Designing a minibinder for a YopX domain protein

The surface we want to cover belongs to a YopX protein domain-containing protein from Gammaproteobacteria. Its strands expose aromatic and other nonpolar side chains among polar ones, and the adjoining loops add acidic groups.

Here is the target: MTKNIELWDDEANHHIWGVLTDDNKVELTVNDKVKINGELQGNKFDLGQKNNSIWGFLNGDKIELWDDHLHHMSGELT

And here is our starting binder, a helical protein of 83 residues: MIEEERKKVSKELKKAIKEALVALDDLAEQLPDFDLDQLEVIKKQFQKYGDKIPDLSLKELERSLRAVDVFVKVIKRLIKENQ

Every structure and binding outcome here is computed, not measured. We compare each mutant with the parent, meaning the best design so far, and all edits are in the binder.

1. We begin in helix 3 with F71L and V74R. Phe71 rests on the target's Trp55, Phe57 and Trp66, and Val74 on its Glu64 and Trp66. Introduced into the parent, these edits produce a large loss in predicted binding. No reliable pose emerges, so we can only guess that leucine underfills the aromatic patch or arginine crowds it.

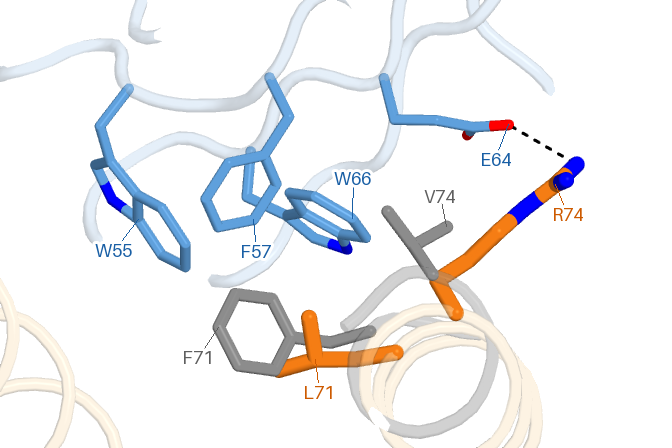
F71L and V74R are shown with old side chains in gray, new ones in orange, and the target's Trp55, Phe57, Glu64 and Trp66 in blue. In every panel, a dashed line is a polar contact in that particular model; the description keeps to bonds found in a majority of the models.

2. Now F71L comes with I75V, shortening a helix 3 residue that touches the target's Phe57. Relative to the parent, predicted binding deteriorates. Val75 keeps that contact, while Leu71 holds the target's Trp55 and Trp66 but misses Phe57. The smaller side chains probably cover these rings less fully.

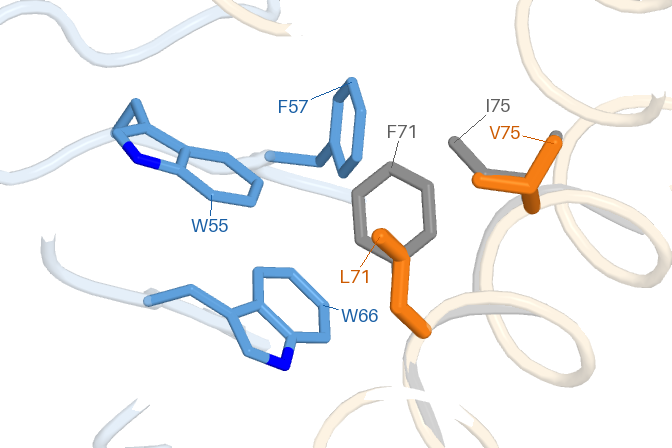
F71L and I75V appear beside the target's Trp55, Phe57 and Trp66.

3. Take Q38D and V74T. Gln38, in helix 2, hydrogen-bonds to the target's Gln41 and Lys44, while Val74 meets its Glu64 and Trp66. With these edits in place, predicted binding rises, and both are carried forward. Asp38 loses the hydrogen bonds but still touches Lys44, Thr74 keeps valine's partners, and the binder's Leu27 now reaches the target's Phe57. An acid near lysine, or a hydroxyl near glutamate, may suit these polar surroundings.

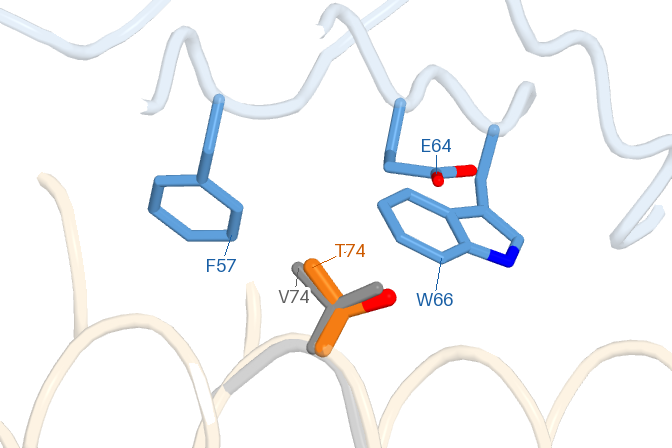
V74T is shown with the target's Phe57, Glu64 and Trp66.

4. Next come F34V and N82L. Phe34, in a binder loop, lies against the target's Asn43 and Phe57, and Asn82, in helix 3, hydrogen-bonds to its Asn59. According to the prediction, this mutant is worse at holding the target. Neither new residue makes a lasting contact, and the binder's Glu81 also loses its bond to Asn59. Either lost packing or lost hydrogen bonding could be responsible.

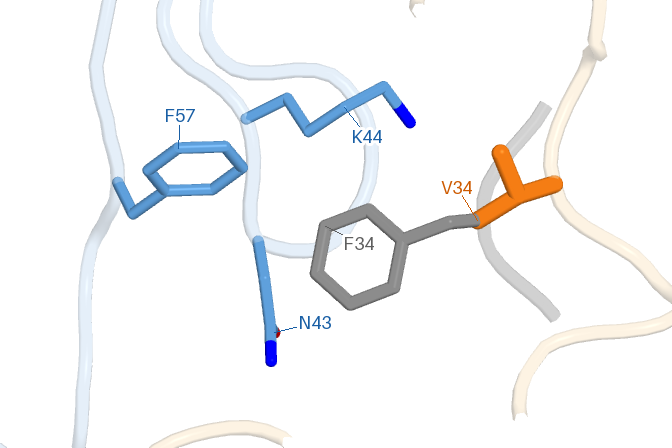
F34V appears with the target's Asn43, Lys44 and Phe57.

5. Consider R77E and L78Q in helix 3. Arg77 grazes the target's Asn59, while Leu78 sits on its Phe57 and Asn59. Introducing the pair is expected to lower binding sharply. Glu77 remains marginal. Gln78 keeps Phe57 and hydrogen-bonds to the target's Asn43, but the binder's Leu27 and Phe71 leave Phe57. A polar amide may unsettle this nonpolar cluster.

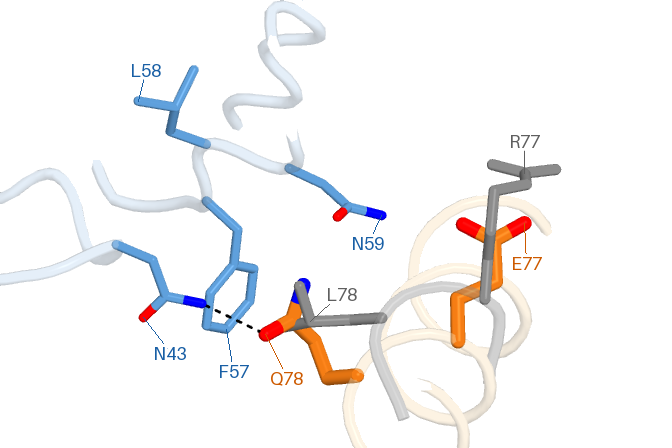
R77E and L78Q are shown with the target's Asn43, Phe57, Leu58 and Asn59.

6. Here F34D replaces the loop ring beside the target's Asn43 and Phe57, and I42L alters a helix 2 contact with its Trp55. The edits make modelled binding weaker. Leu42 retains Trp55, but Asp34 disengages, and the binder's Leu27 and Phe71 lose Phe57. Perhaps the loop ring helps hold that cluster together.

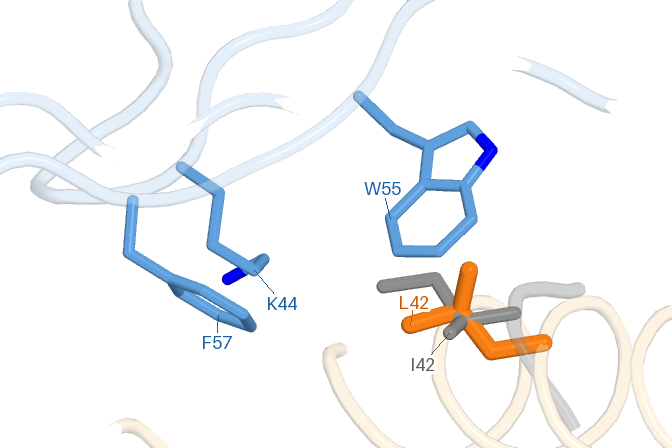
I42L appears with the target's Lys44, Trp55 and Phe57.

7. F46Y and F71W both enlarge aromatic side chains. Phe46, in helix 2, touches the target's Trp55 and Leu70, and Phe71 covers its aromatic patch. Introduced into the parent, they produce a large loss in computed binding. The pose is uncertain, but there may be no room for an added hydroxyl or a larger ring.

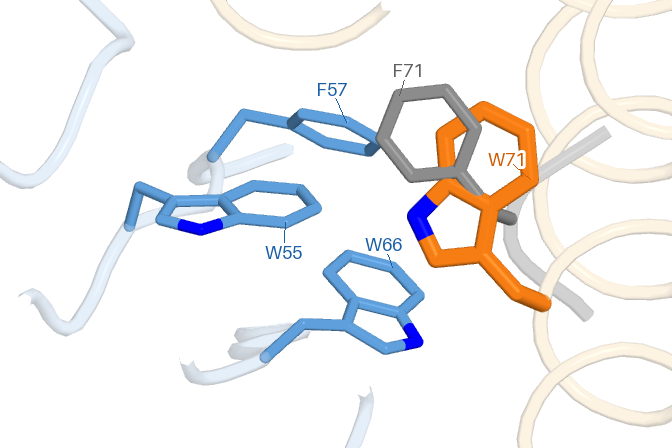
F71W is shown with the target's Trp55, Phe57 and Trp66.

8. This mutant carries Q45L and L78F. Gln45, in helix 2, meets the target's Asp68, and Leu78 its Phe57 and Asn59. Relative to the parent, predicted binding deteriorates. Leu45 adds the target's Trp55 and Leu70, and Phe78 adds its Asn43. However, the binder's Leu27 and Phe71 lose Phe57, and its Arg66 loses a salt bridge to the target's Glu11. The new ring may displace its neighbours.

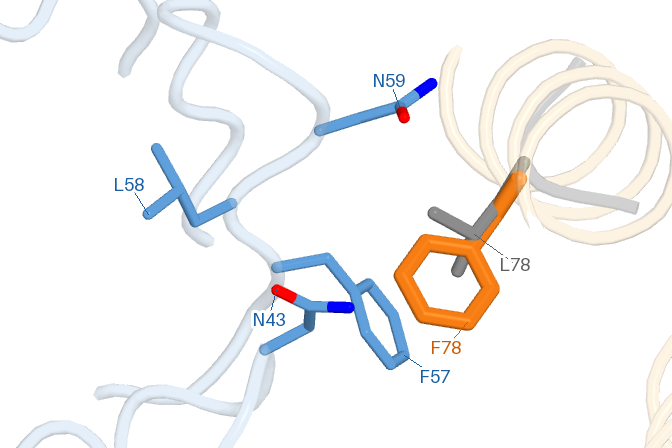
L78F appears with the target's Asn43, Phe57, Leu58 and Asn59.

9. Now try R63M and R77Y in helix 3. Arg63 leans on the target's Glu11 and His71 and hydrogen-bonds to the backbone of its His69 and Leu70; Arg77 only brushes its Asn59. With both in place, predicted binding falls steeply. We get no trustworthy pose, but methionine's side chain cannot donate those hydrogen bonds, which is a plausible cause.

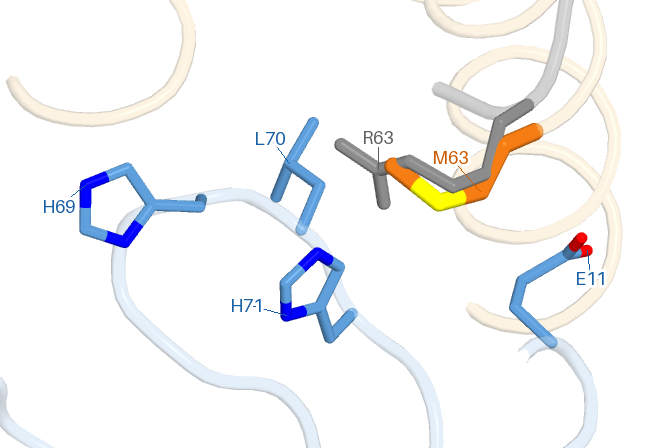
R63M is shown with the target's Glu11, His69, Leu70 and His71.

10. D38F and F71Y change the residues facing the target's Lys44 and its aromatic patch, respectively. According to the prediction, they make the binder far worse at holding the target. Its placement becomes doubtful. Burying a hydroxyl among rings could be costly, as could removing the acid beside lysine.

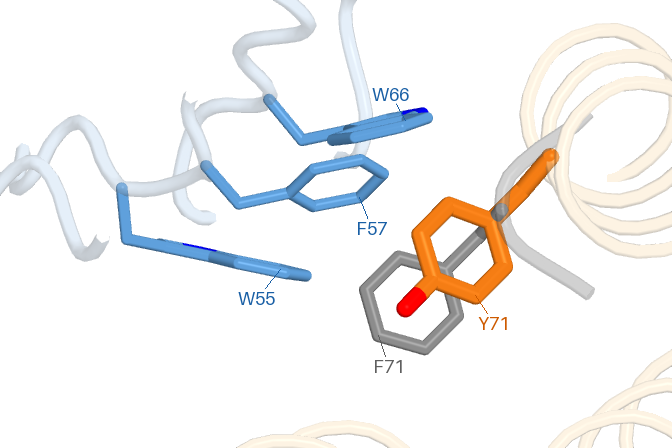
F71Y appears with the target's Trp55, Phe57 and Trp66.

11. We turn to Y49N and F71I. Tyr49, in helix 2, rests against the target's His69 and Leu70, and Phe71 against its Trp55, Phe57 and Trp66. Introducing these edits is predicted to lower binding greatly. There is no dependable pose to inspect, though both edits remove broad rings that probably supply close packing.

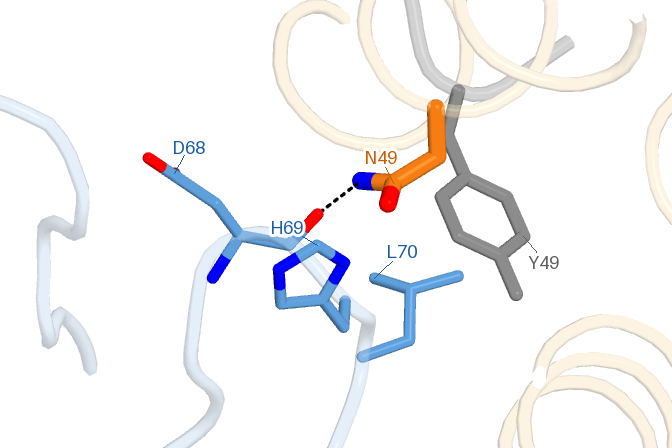
Y49N is shown with the target's Asp68, His69 and Leu70.

12. Y49I replaces that same tyrosine, while K52E reverses a helix 2 charge that skims the target's His69. Together they make predicted binding much weaker. Ile49 keeps only the target's Leu70, Glu52 has no stable partner, and the binder's Phe46 leaves the target's Trp55. Salt bridges form elsewhere, but apparently cannot make up for the lost packing.

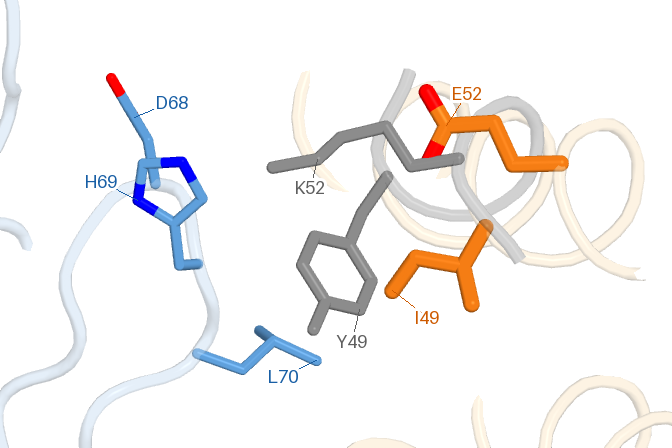
Y49I and K52E appear with the target's Asp68, His69 and Leu70.

13. Take F34N and E81P. Phe34 contacts the target's Asn43 and Phe57, and Glu81, late in helix 3, hydrogen-bonds to its Asn59. Introduced into the parent, the pair produces a loss in predicted binding. Neither replacement engages steadily, and the binder's Leu27 and Phe71 again leave Phe57. This fits a supporting role for Phe34, although proline may also distort the helix end.

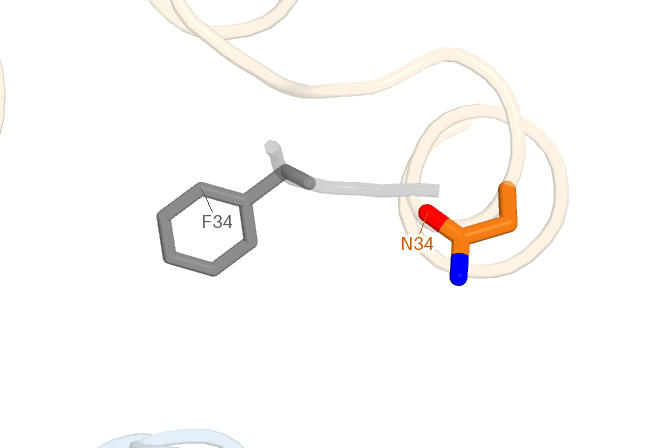
F34N is shown with the old binder laid onto the new pose, and no target residue is near enough to draw.

14. Q45V and L78I put branched side chains where Gln45 meets the target's Asp68 and Leu78 meets its Phe57 and Asn59. Predicted binding persists about unchanged, and we keep the parent. Those contacts survive and Val45 adds the target's Trp55, but the binder's Leu27 loses Phe57 and its Asn82 loses the bond to Asn59. Gains and losses may cancel.

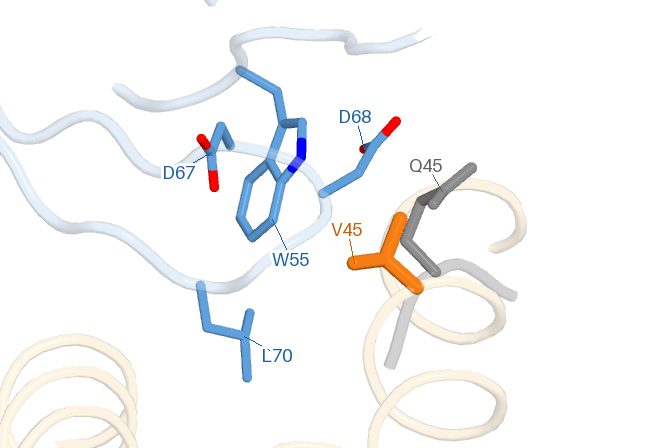
Q45V appears with the target's Trp55, Asp67, Asp68 and Leu70.

15. Next are A67F and D69Q in helix 3. Ala67 touches the target's Leu70 and makes a backbone hydrogen bond to its Trp66, whereas the binder's Asp69 has no regular target partner. With these in place, computed binding falls a long way. No convincing pose remains; a ring at position 67 likely keeps the helix from approaching closely.

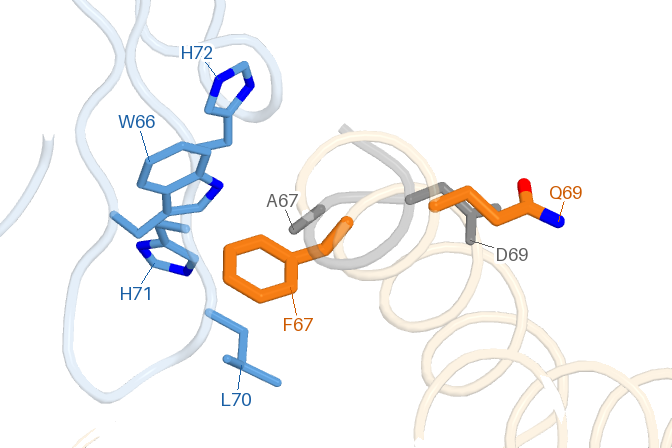
A67F and D69Q are shown with the target's Trp66, Leu70, His71 and His72.

16. A67Y changes the same alanine, and V70H replaces a helix 3 valine lying on the target's His72. According to the prediction, this mutant is far worse at holding the target. The pose is unresolved. Crowding at position 67 would again fit, though the histidine may contribute.

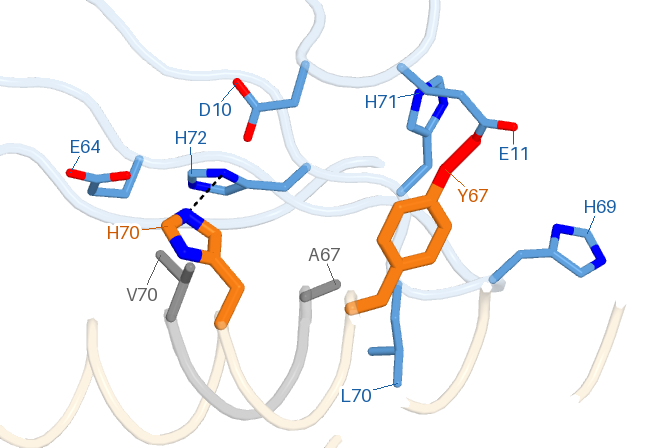
A67Y and V70H appear with target residues including Glu11, Glu64, Leu70 and His72.

17. Consider L27I and V70I. Leu27, in helix 1, touches the target's Phe57, and Val70 its His72. Introducing them is expected to lower binding. Ile70 keeps His72, but Ile27 loses its contact, and the binder's Asn82 releases the target's Asn59. Branching nearer the backbone may leave position 27 short of Phe57.

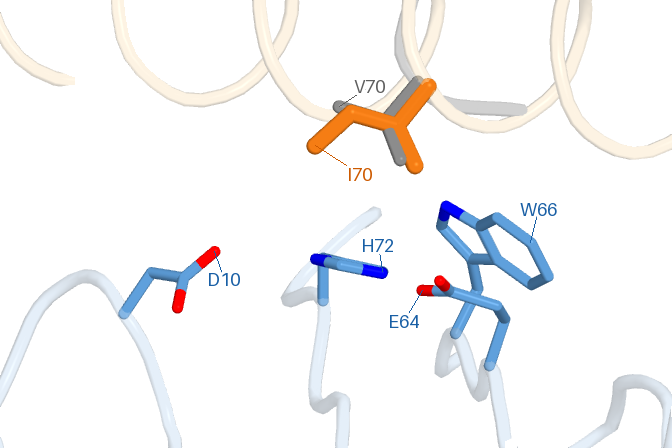
V70I is shown with the target's Asp10, Glu64, Trp66 and His72.

18. Now we have D33Q and E81D. Asp33, in the binder's loop, has no lasting target contact, and Glu81 hydrogen-bonds to the target's Asn59. The edits make predicted binding stronger, and both are carried forward. Gln33 stays unengaged, while Asp81 keeps the hydrogen bond and also nestles against Asn59. The shorter acid may fit more snugly, though removing the loop charge could matter too.

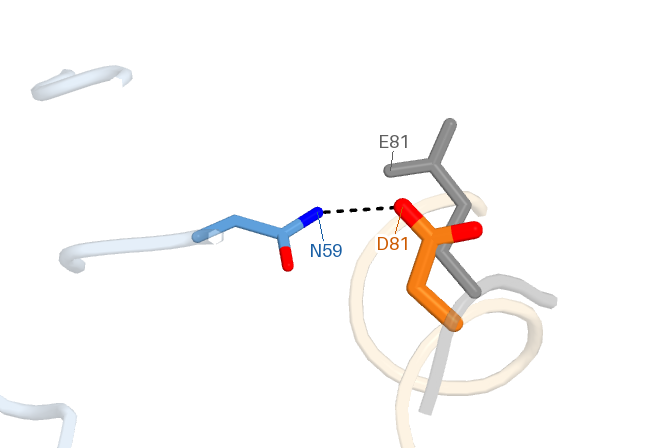
E81D appears beside the target's Asn59.

19. This mutant combines Y49I and V70L. Tyr49 covers the target's His69 and Leu70, and Val70 its His72. Introduced into the parent, they produce a large loss in predicted binding. The new leucine retains His72, but Ile49 misses His69, and the binder's Phe46 leaves the target's Trp55. Mutant 12 shows the same pattern, suggesting that tyrosine helps seat helix 2.

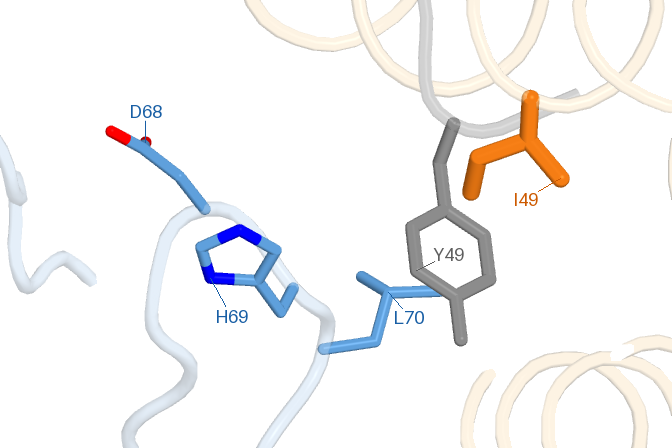
Y49I is shown with the target's Asp68, His69 and Leu70.

The best design overall is mutant 18, which carries D33Q, Q38D, V74T and E81D. It is predicted to bind far better than the start, with a confidently modelled interface.

Here is its sequence: MIEEERKKVSKELKKAIKEALVALDDLAEQLPQFDLDDLEVIKKQFQKYGDKIPDLSLKELERSLRAVDVFVKTIKRLIKDNQ

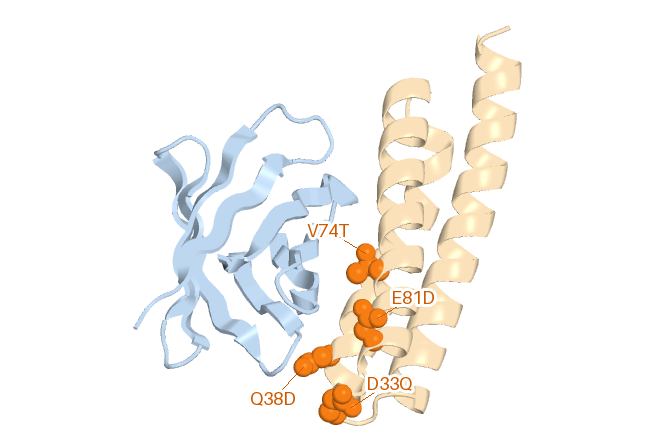
The final complex shows the target in pale blue, the binder in pale orange, and side chains that differ from the start as orange spheres.

So what does this target want? Because the edits come in pairs, preferences at single positions remain inferences. The predictions favor a fitted nonpolar cover over the target's Trp55, Phe57, Trp66 and Leu70. The binder supplies it with rings at Phe34, Phe46, Tyr49 and Phe71, aliphatic chains at Leu27, Ile42, Ile75 and Leu78, and a small Ala67 beside a compact Val70.

Around that cover, they favor polar binder residues: Arg63 for the target's backbone, Arg66 for its Glu11, Asp38 near its Lys44, Thr74 near its Glu64, and Asp81 and Asn82 for its Asn59.

They disfavor mutants that replace the binder's Phe71, remove its rings at 34 or 49, add bulk at 67 or put a polar side chain at 78. Extra salt bridges appear in several poorer mutants, so the predictions favor preserving the packing first and then tuning the polar residues around it.